A proline in a short loop between helices marked the middle of this site, with mostly nonpolar side chains around it and a glutamate on a neighbouring helix. The target was a DUF721 domain-containing protein from Candidatus Amoebophilus, possibly just one domain of it. All structures and outcomes here were computed, and none was measured.

Target sequence: MYHREPTAINQLVKKLIEQSPHRHKLEEASIIDAWYRIMPTIVKRRTEQIYVRQNKVFVKLNSAPLRQELQNTKHQILKMLQPYVIDYTIVDILFTV

Starting nanobody, numbered sequentially rather than by an antibody scheme: QVQLQESGGGLVQAGGSLRVSCAASGRISSRNTMAWFRQAPGKEREFLAAMTSDGSTDYGDSVRGRFTISRDYAKNSVDLQLDGLRPEDTAVYYCAAVDFEPAPRYGLLYDYWGQGTQVTVSS

Predicted complex (target, then binder):
């Protein structure tokens, strides 16, 4: 799923999330959008599935060395994702086959 | 689009020093990491050093204490000072970059690569 990158629209979406009664679902979508904005090209290309459940991000990657490298940098990736959400704590990223 | 150009390679005697430089042109995000790799004939590409945008560094075990990475953010360049050179350091030295805050050791995560500069160390 492709994401648009216009900055003004992203700021409007953040404001709507702050005021929405369905905030958690909108925040989860923002996390997925952020993944495709911030990750290196090979990671985006090899991401077969990504979803958010119970404050955790699940990413299906079919490359063992890529999974290992991303696991080694997991905490830094969490810090990079957090600014894309407002009242939502991402507690972990789990890389699957 | 980012273009990387290495310079400073050459022939040096064992025990000597050399400085290789990498100039980046084009748009690089403020969250970029720049790194150096090398590849000798018949060997896999080896991670040498990386520097994140906040100045954090990581070094490969084989070069720790001998090589020093430095960065000029104004010139958008990264240098690798090669000290205590040995014949086994002979390789093509590659600069790499990625718009990614962590400093990966796995080269496949780097989106941009230079053409390489040859370093040859004679005894």
């Amino acid at each position: 799923m492709y994401h648009r990158e216009p900055t003004a629209i992203n700021q409007l979406v953040k404001k709507l999330i702050e005021q929405s009664p369905h905030r958690h679902k909108l925040e989860e979508a923002s996390i997925i959008d952020a993944w495709y904005r911030i990750m290196p090209t090979i990671v985006k290309r090899r991401t077969e599935q990504i979803y958010v459940r119970q404050n955790k991000v699940f990413v299906k990657l079919n490359s063992a060395p890529l999974r290992q490298e991303l696991q080694n940098t997991k905490h830094q990736i969490l810090k990079m994702l957090q600014p894309y959400v407002i009242d939502y704590t991402i507690v972990d990223i789990l890389f699957t086959v | 689009q980012v273009q990387l150009q290495e310079s400073g390679g050459g022939l040096v005697q064992a025990g000597g020093s050399l400085r290789v430089s990498c100039a980046a042109s084009g748009r690089i995000s403020s969250r970029n990491t720049m790194a150096w790799f090398r590849q000798a004939p018949g060997k896999e590409r080896e991670f040498l050093a990386a520097m994140t945008s906040d100045g954090s560094t990581d070094y490969g075990d084989s070069v720790r204490g001998r090589f020093t990475i430095s960065r000029d953010y104004a010139k958008n360049s990264v240098d690798l000072q090669l000290d205590g050179l040995r014949p086994e350091d002979t390789a093509v030295y590659y600069c790499a970059a990625v718009d990614f805050e962590p400093a990966p050791r796995y080269g496949l995560l780097y989106d941009y690569w230079g053409q390489g500069t040859q370093v040859t160390v004679s005894s």

The binder reached the target's P40 and the surrounding helices through CDR3, where every substitution below lay except one in CDR1.

Trial 1 combined E101D and Y106W, and predicted affinity fell. The binder's E101 had rested against target M80, and its Y106 against target P65, L66 and E69. The variant could not be placed reliably, so either the shorter acid or the larger ring may have been responsible.

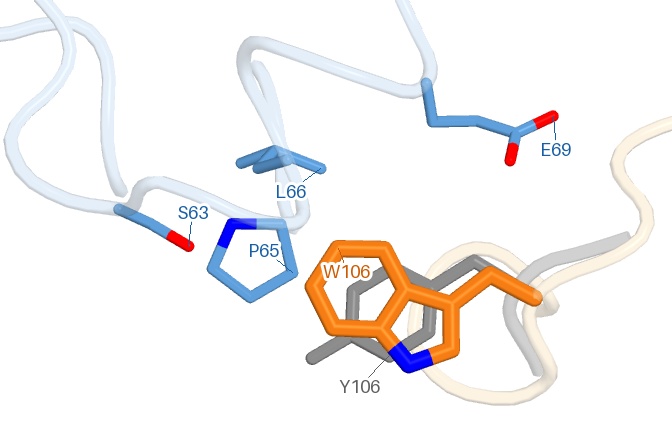
Y106W overlaid on the earlier pose near target P65, L66 and E69, with the old side chain gray, the new one orange and target residues blue. These views use one predicted model apiece and draw its polar contacts as dashes; only those that persist from model to model count as bonds in the text.

In trial 2, D111E left predicted binding about the same. The aspartate had packed against target T41 and hydrogen-bonded to both its side chain and backbone. The longer glutamate kept just the side-chain bond, which apparently sufficed. The starting design remained the running best.

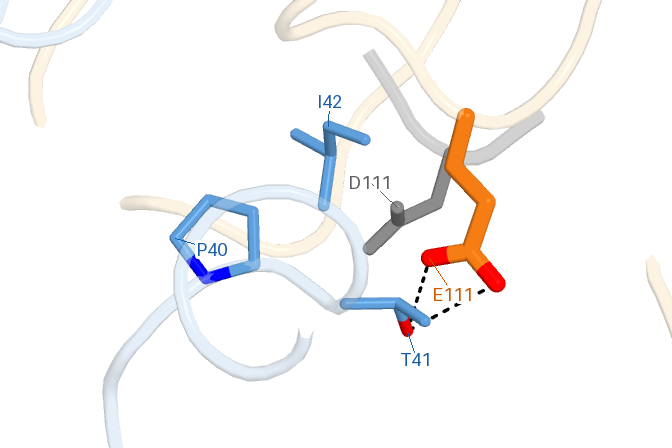
D111E beside target P40, T41 and I42.

Trial 3, P102T with Y106L, scored far below the start. The binder's P102 had lain against target T73, Q76 and M80, and no dependable pose emerged for the variant. Losing proline's rigidity or tyrosine's broad face could each have mattered.

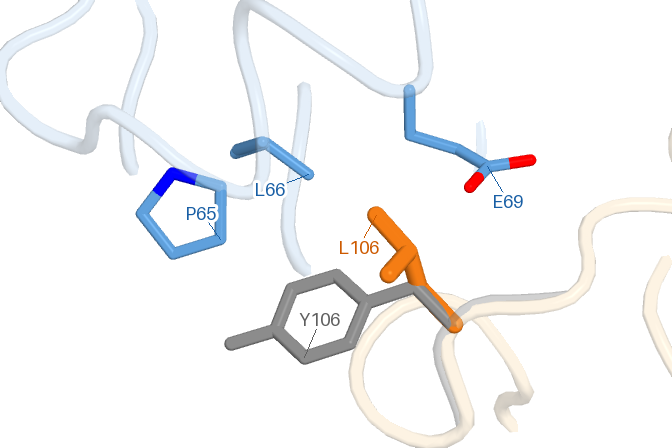
Y106L overlaid on the earlier pose near target P65, L66 and E69.

L108F, in trial 4, was predicted to weaken binding greatly. The leucine had met target I42, whereas the phenylalanine variant had no clear placement. A rigid aromatic ring may have been too bulky for that spot.

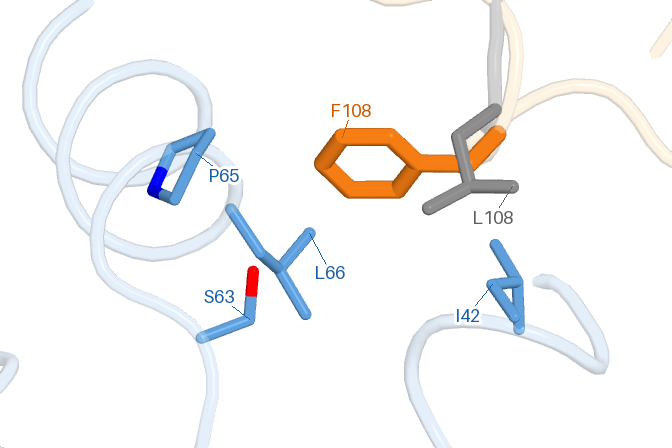
L108F with target I42, S63, P65 and L66.

Trial 5 made L109I, and predicted affinity rose. Isoleucine kept the leucine's contacts with target P40, L66 and E69 and added I42, while the binder's L108 largely let go of I42. Branching nearer the backbone may have fitted this mostly nonpolar patch better. This became the running best.

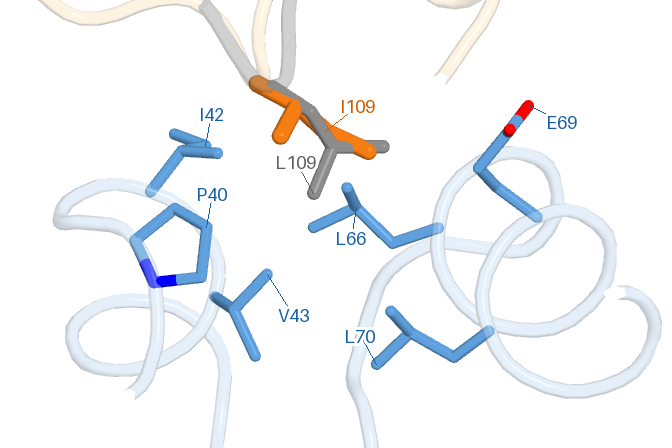
L109I among target P40, I42, L66 and E69.

With L108I in trial 6, predicted binding was essentially unchanged. The leucine had only grazed target I42, while the isoleucine met target M39, P40, V43, L70 and M80 in a different pose. Those contacts reflected another way of docking that brought no advantage, and L108 stayed.

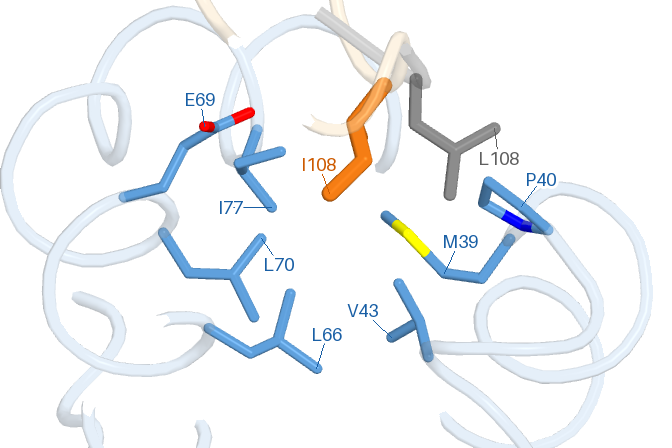
L108I near target M39, P40, V43 and L70, with the old binder overlaid on the new pose.

Trial 7 paired P102L with D111E and scored above the running best. L102 kept the contacts with target Q76 and M80 but dropped T73, E111 preserved both hydrogen bonds to target T41, and the binder's L108 regained target I42. Leucine against methionine is a plausible nonpolar match, and D111E had been neutral in an earlier background, but this trial did not separate them. Both were carried forward.

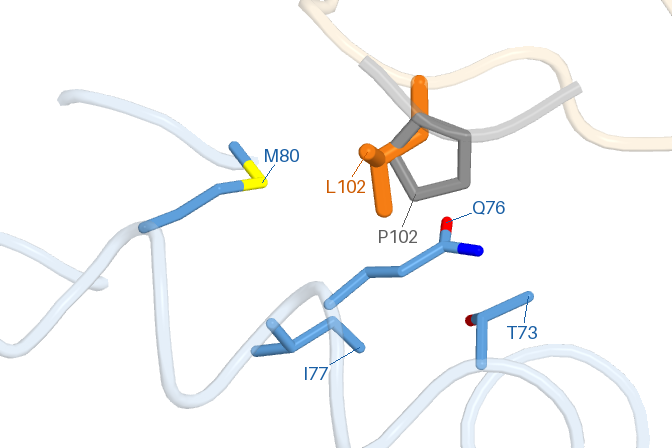
P102L beside target T73, Q76 and M80.

L102Y, in trial 8, was less likely to bind, by the model. Tyrosine touched the same target residues as leucine, Q76 and M80, so the contacts did not explain the decline. A flat ring may simply have fitted there less snugly.

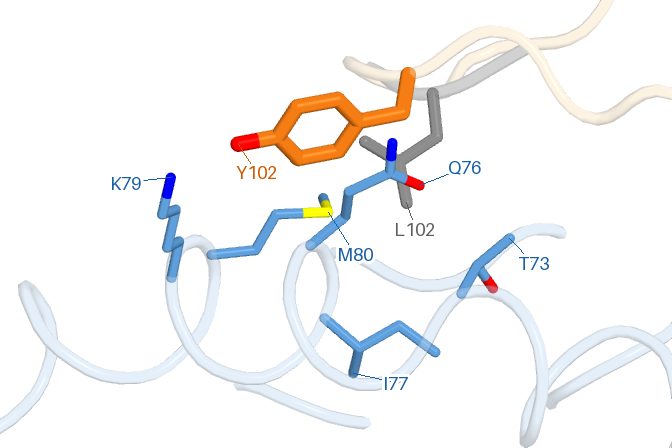
L102Y near target Q76, K79 and M80.

Trial 9 put L102Q at the same position, and predicted affinity fell steeply. Leucine's packing against target Q76 and M80 gave way to an uncertain placement. Glutamine is of broadly similar size but ends in a polar amide, suggesting that the surface by M80 preferred hydrocarbon. L102 was retained.

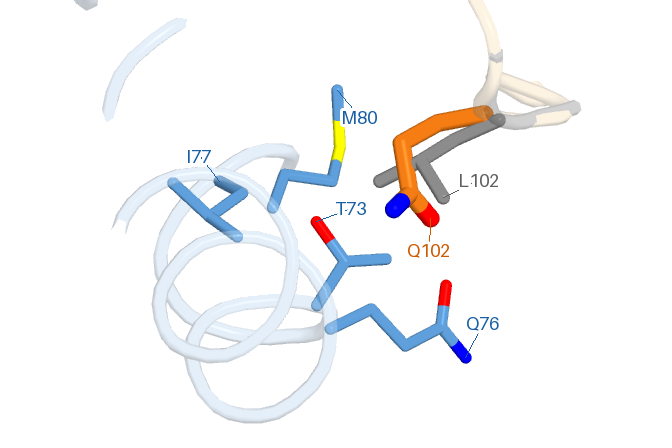
L102Q overlaid on the earlier pose near target Q76 and M80.

In trial 10, F100Y was predicted to strengthen binding. Both rings lay against target M39, P40 and M80, an arrangement that suits an aromatic face. The added hydroxyl made no identified hydrogen bond, leaving the gain unexplained by contacts. Y100 joined the running best.

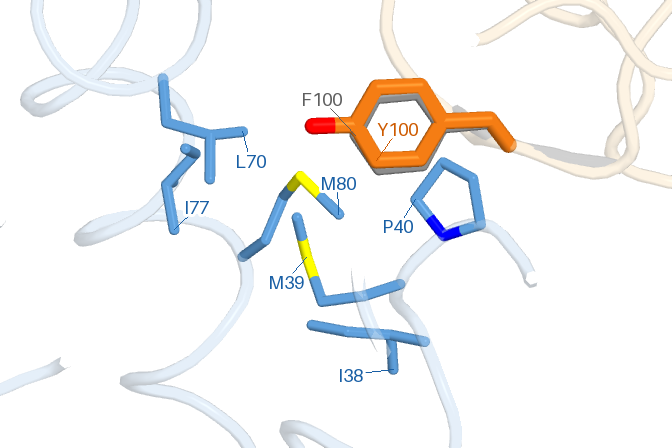
F100Y among target M39, P40 and M80.

Y106I and L108F together, in trial 11, sharply reduced predicted binding. The binder's Y106 had covered target P65, L66 and E69, with a backbone hydrogen bond to E69, and L108 had touched target I42. No trustworthy pose remained. L108F had already been damaging alone, so the share due to Y106I was unclear.

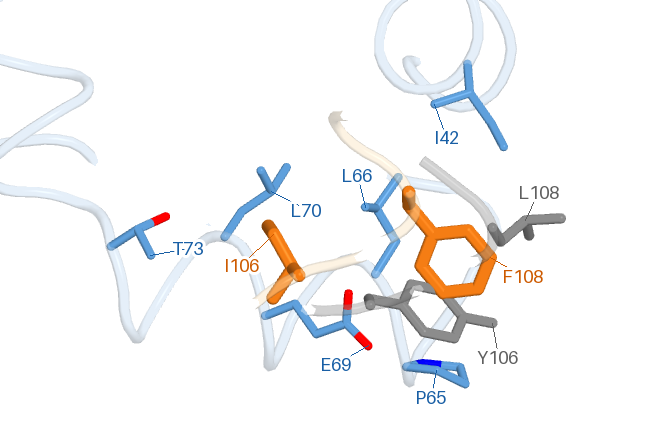
Y106I and L108F near target I42, P65, L66 and E69.

Trial 12, E101G, made the design far less likely to bind, by the model. The glutamate had leaned on target M80, and the glycine variant could not be docked with confidence. Removing the side chain eliminated that packing surface and a charge, and may also have loosened CDR3.

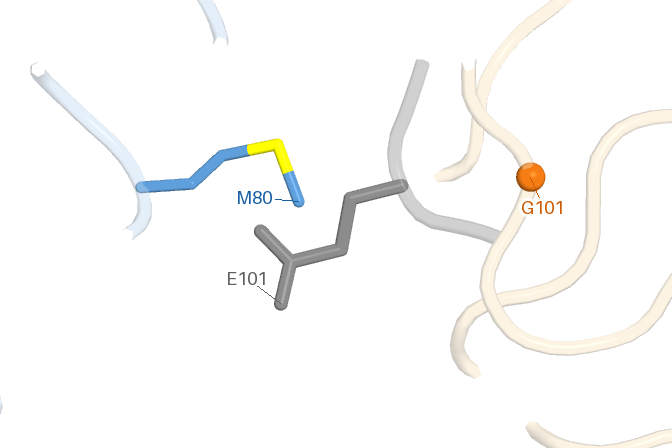
E101G overlaid on the earlier pose beside target M80.

Y100R with L102F, in trial 13, scored far below the running best. The original side chains had shared target M80, with Y100 also covering M39 and P40 and L102 reaching Q76. The variant's position was unresolved. A charge on a nonpolar patch and a ring replacing leucine were both possible causes.

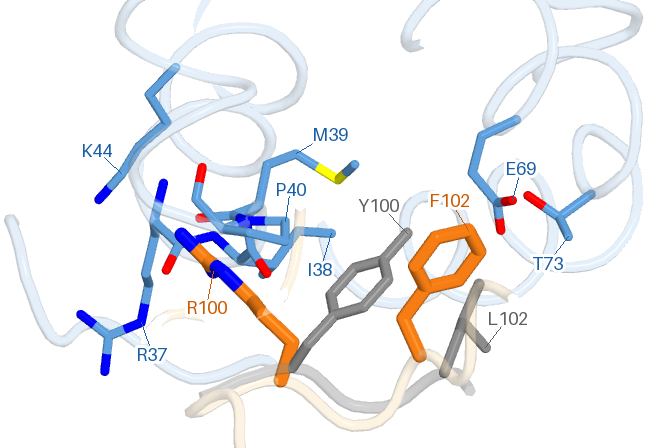
Y100R and L102F overlaid on the earlier pose near target I38, M39, P40 and T73.

In trial 14, D99N made no real difference to predicted affinity. Aspartate had only brushed target P40, and asparagine brushed I38 and P40. The charge seemed dispensable at so peripheral a position, and the substitution was not kept.

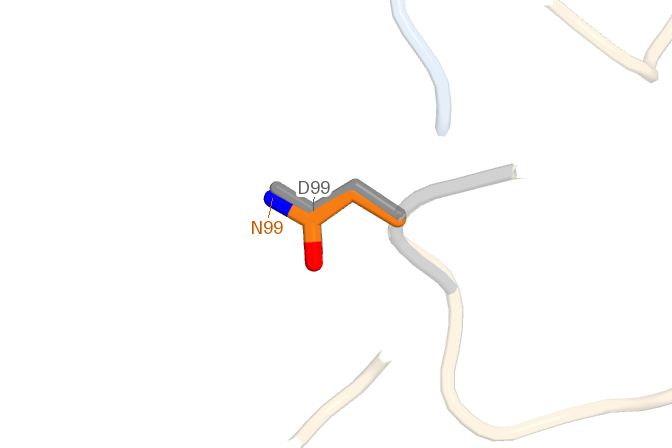
D99N, with no target residue near enough to be drawn.

Trial 15 combined R31W in CDR1 with I109F, and predicted binding was much reduced. The arginine had packed against target I38 and hydrogen-bonded to its backbone, whereas tryptophan met the target's N-terminal Y2, H3 and R4. F109 kept target P40, L66 and E69 but traded I42 for V43 and L70. The pose shifted, and the binder's Y106 lost its backbone bond to E69. Either large ring could have displaced the nanobody.

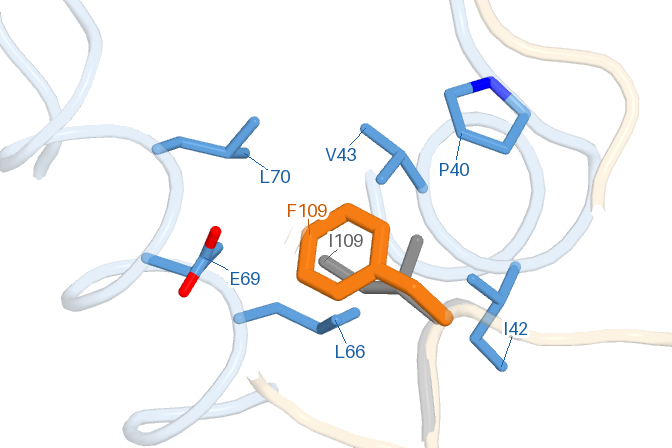
I109F among target P40, I42, V43, L66 and L70.

R105Y, in trial 16, was predicted to weaken binding severely. The arginine had hydrogen-bonded to target E69 through its backbone, and the variant had no reliable pose. Tyrosine offers the same backbone, so that contact did not explain the loss. Positive charge near E69, or an effect on loop shape, may have mattered.

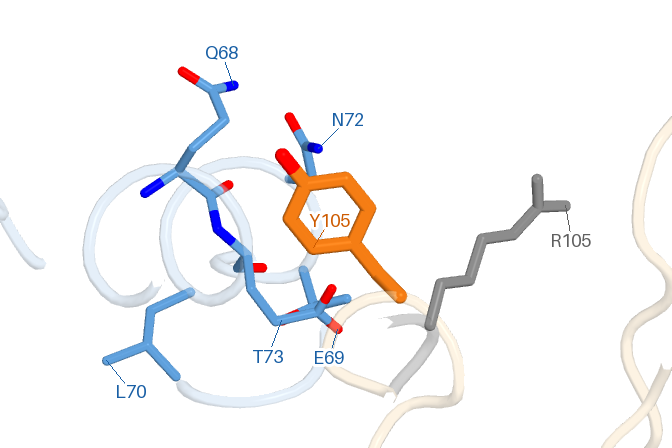
R105Y overlaid on the earlier pose near target Q68, E69 and N72.

Trial 17 made Y106L alone, and predicted affinity dropped a long way. Tyrosine had spanned target P65, L66 and E69 and bonded to E69 through its backbone, but with leucine no convincing complex formed. Being hydrophobic was apparently not enough, and tyrosine's flat shape probably counted.

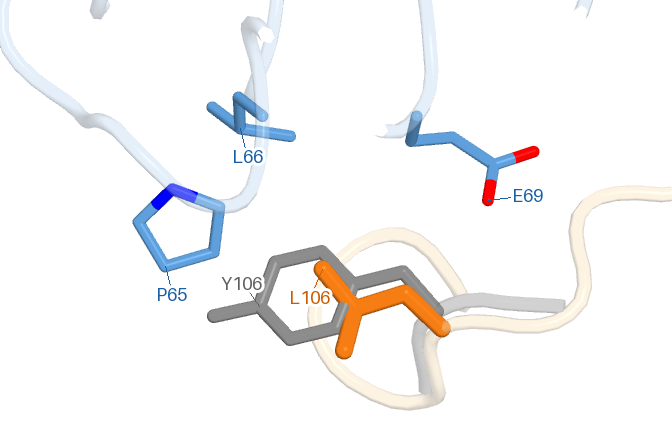
Y106L overlaid on the earlier pose beside target P65, L66 and E69.

In trial 18, E111K scored far below the running best. By then the glutamate made only glancing contact with target T41, yet the lysine variant could not be positioned reliably. So faint a contact did not explain this, although charge reversal may have disturbed the loop or its electrostatic match to the target.

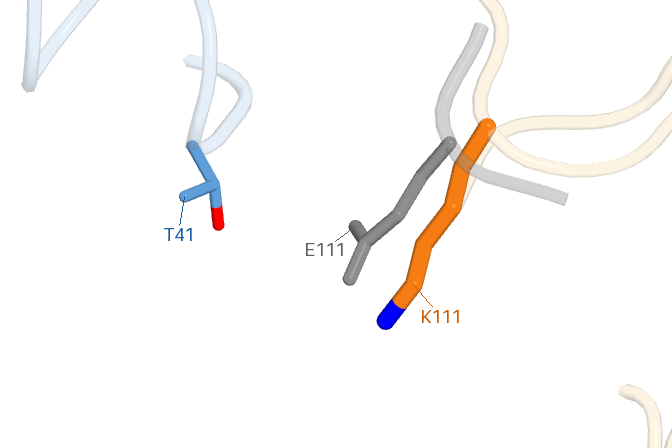
E111K beside target T41.

The best design overall came from trial 10 and carried F100Y, P102L, L109I and D111E. It scored far above the start, with a confidently modelled interface.

Final sequence: QVQLQESGGGLVQAGGSLRVSCAASGRISSRNTMAWFRQAPGKEREFLAAMTSDGSTDYGDSVRGRFTISRDYAKNSVDLQLDGLRPEDTAVYYCAAVDYELAPRYGLIYEYWGQGTQVTVSS

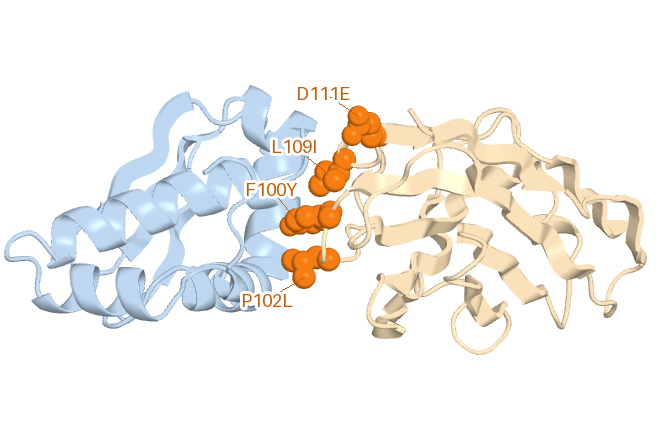
The final complex, with the target pale blue, the binder pale orange and side chains differing from the start as orange spheres.

For this target, the predictions favored a CDR3 that covered the nonpolar surface with closely matched shapes. That meant tyrosine at binder position 100 over target M39, P40 and M80, leucine at 102 against Q76 and M80, and isoleucine at 109 among P40, I42, L66 and E69. They also favored keeping Y106 across target P65, L66 and E69, E101 by M80, R105 at E69, and an aliphatic residue at 108. An acid of either length suited 111. The binder's R31 held target I38, though it was never changed alone, and V98 and P104 made contacts that went untested.

The substitutions to avoid, by these predictions, were phenylalanine at 108, glutamine or tyrosine at 102, glycine at 101, tyrosine at 105, leucine at 106 and lysine at 111. The modelled gains came from modest changes that preserved the existing contacts around target P40 and M80.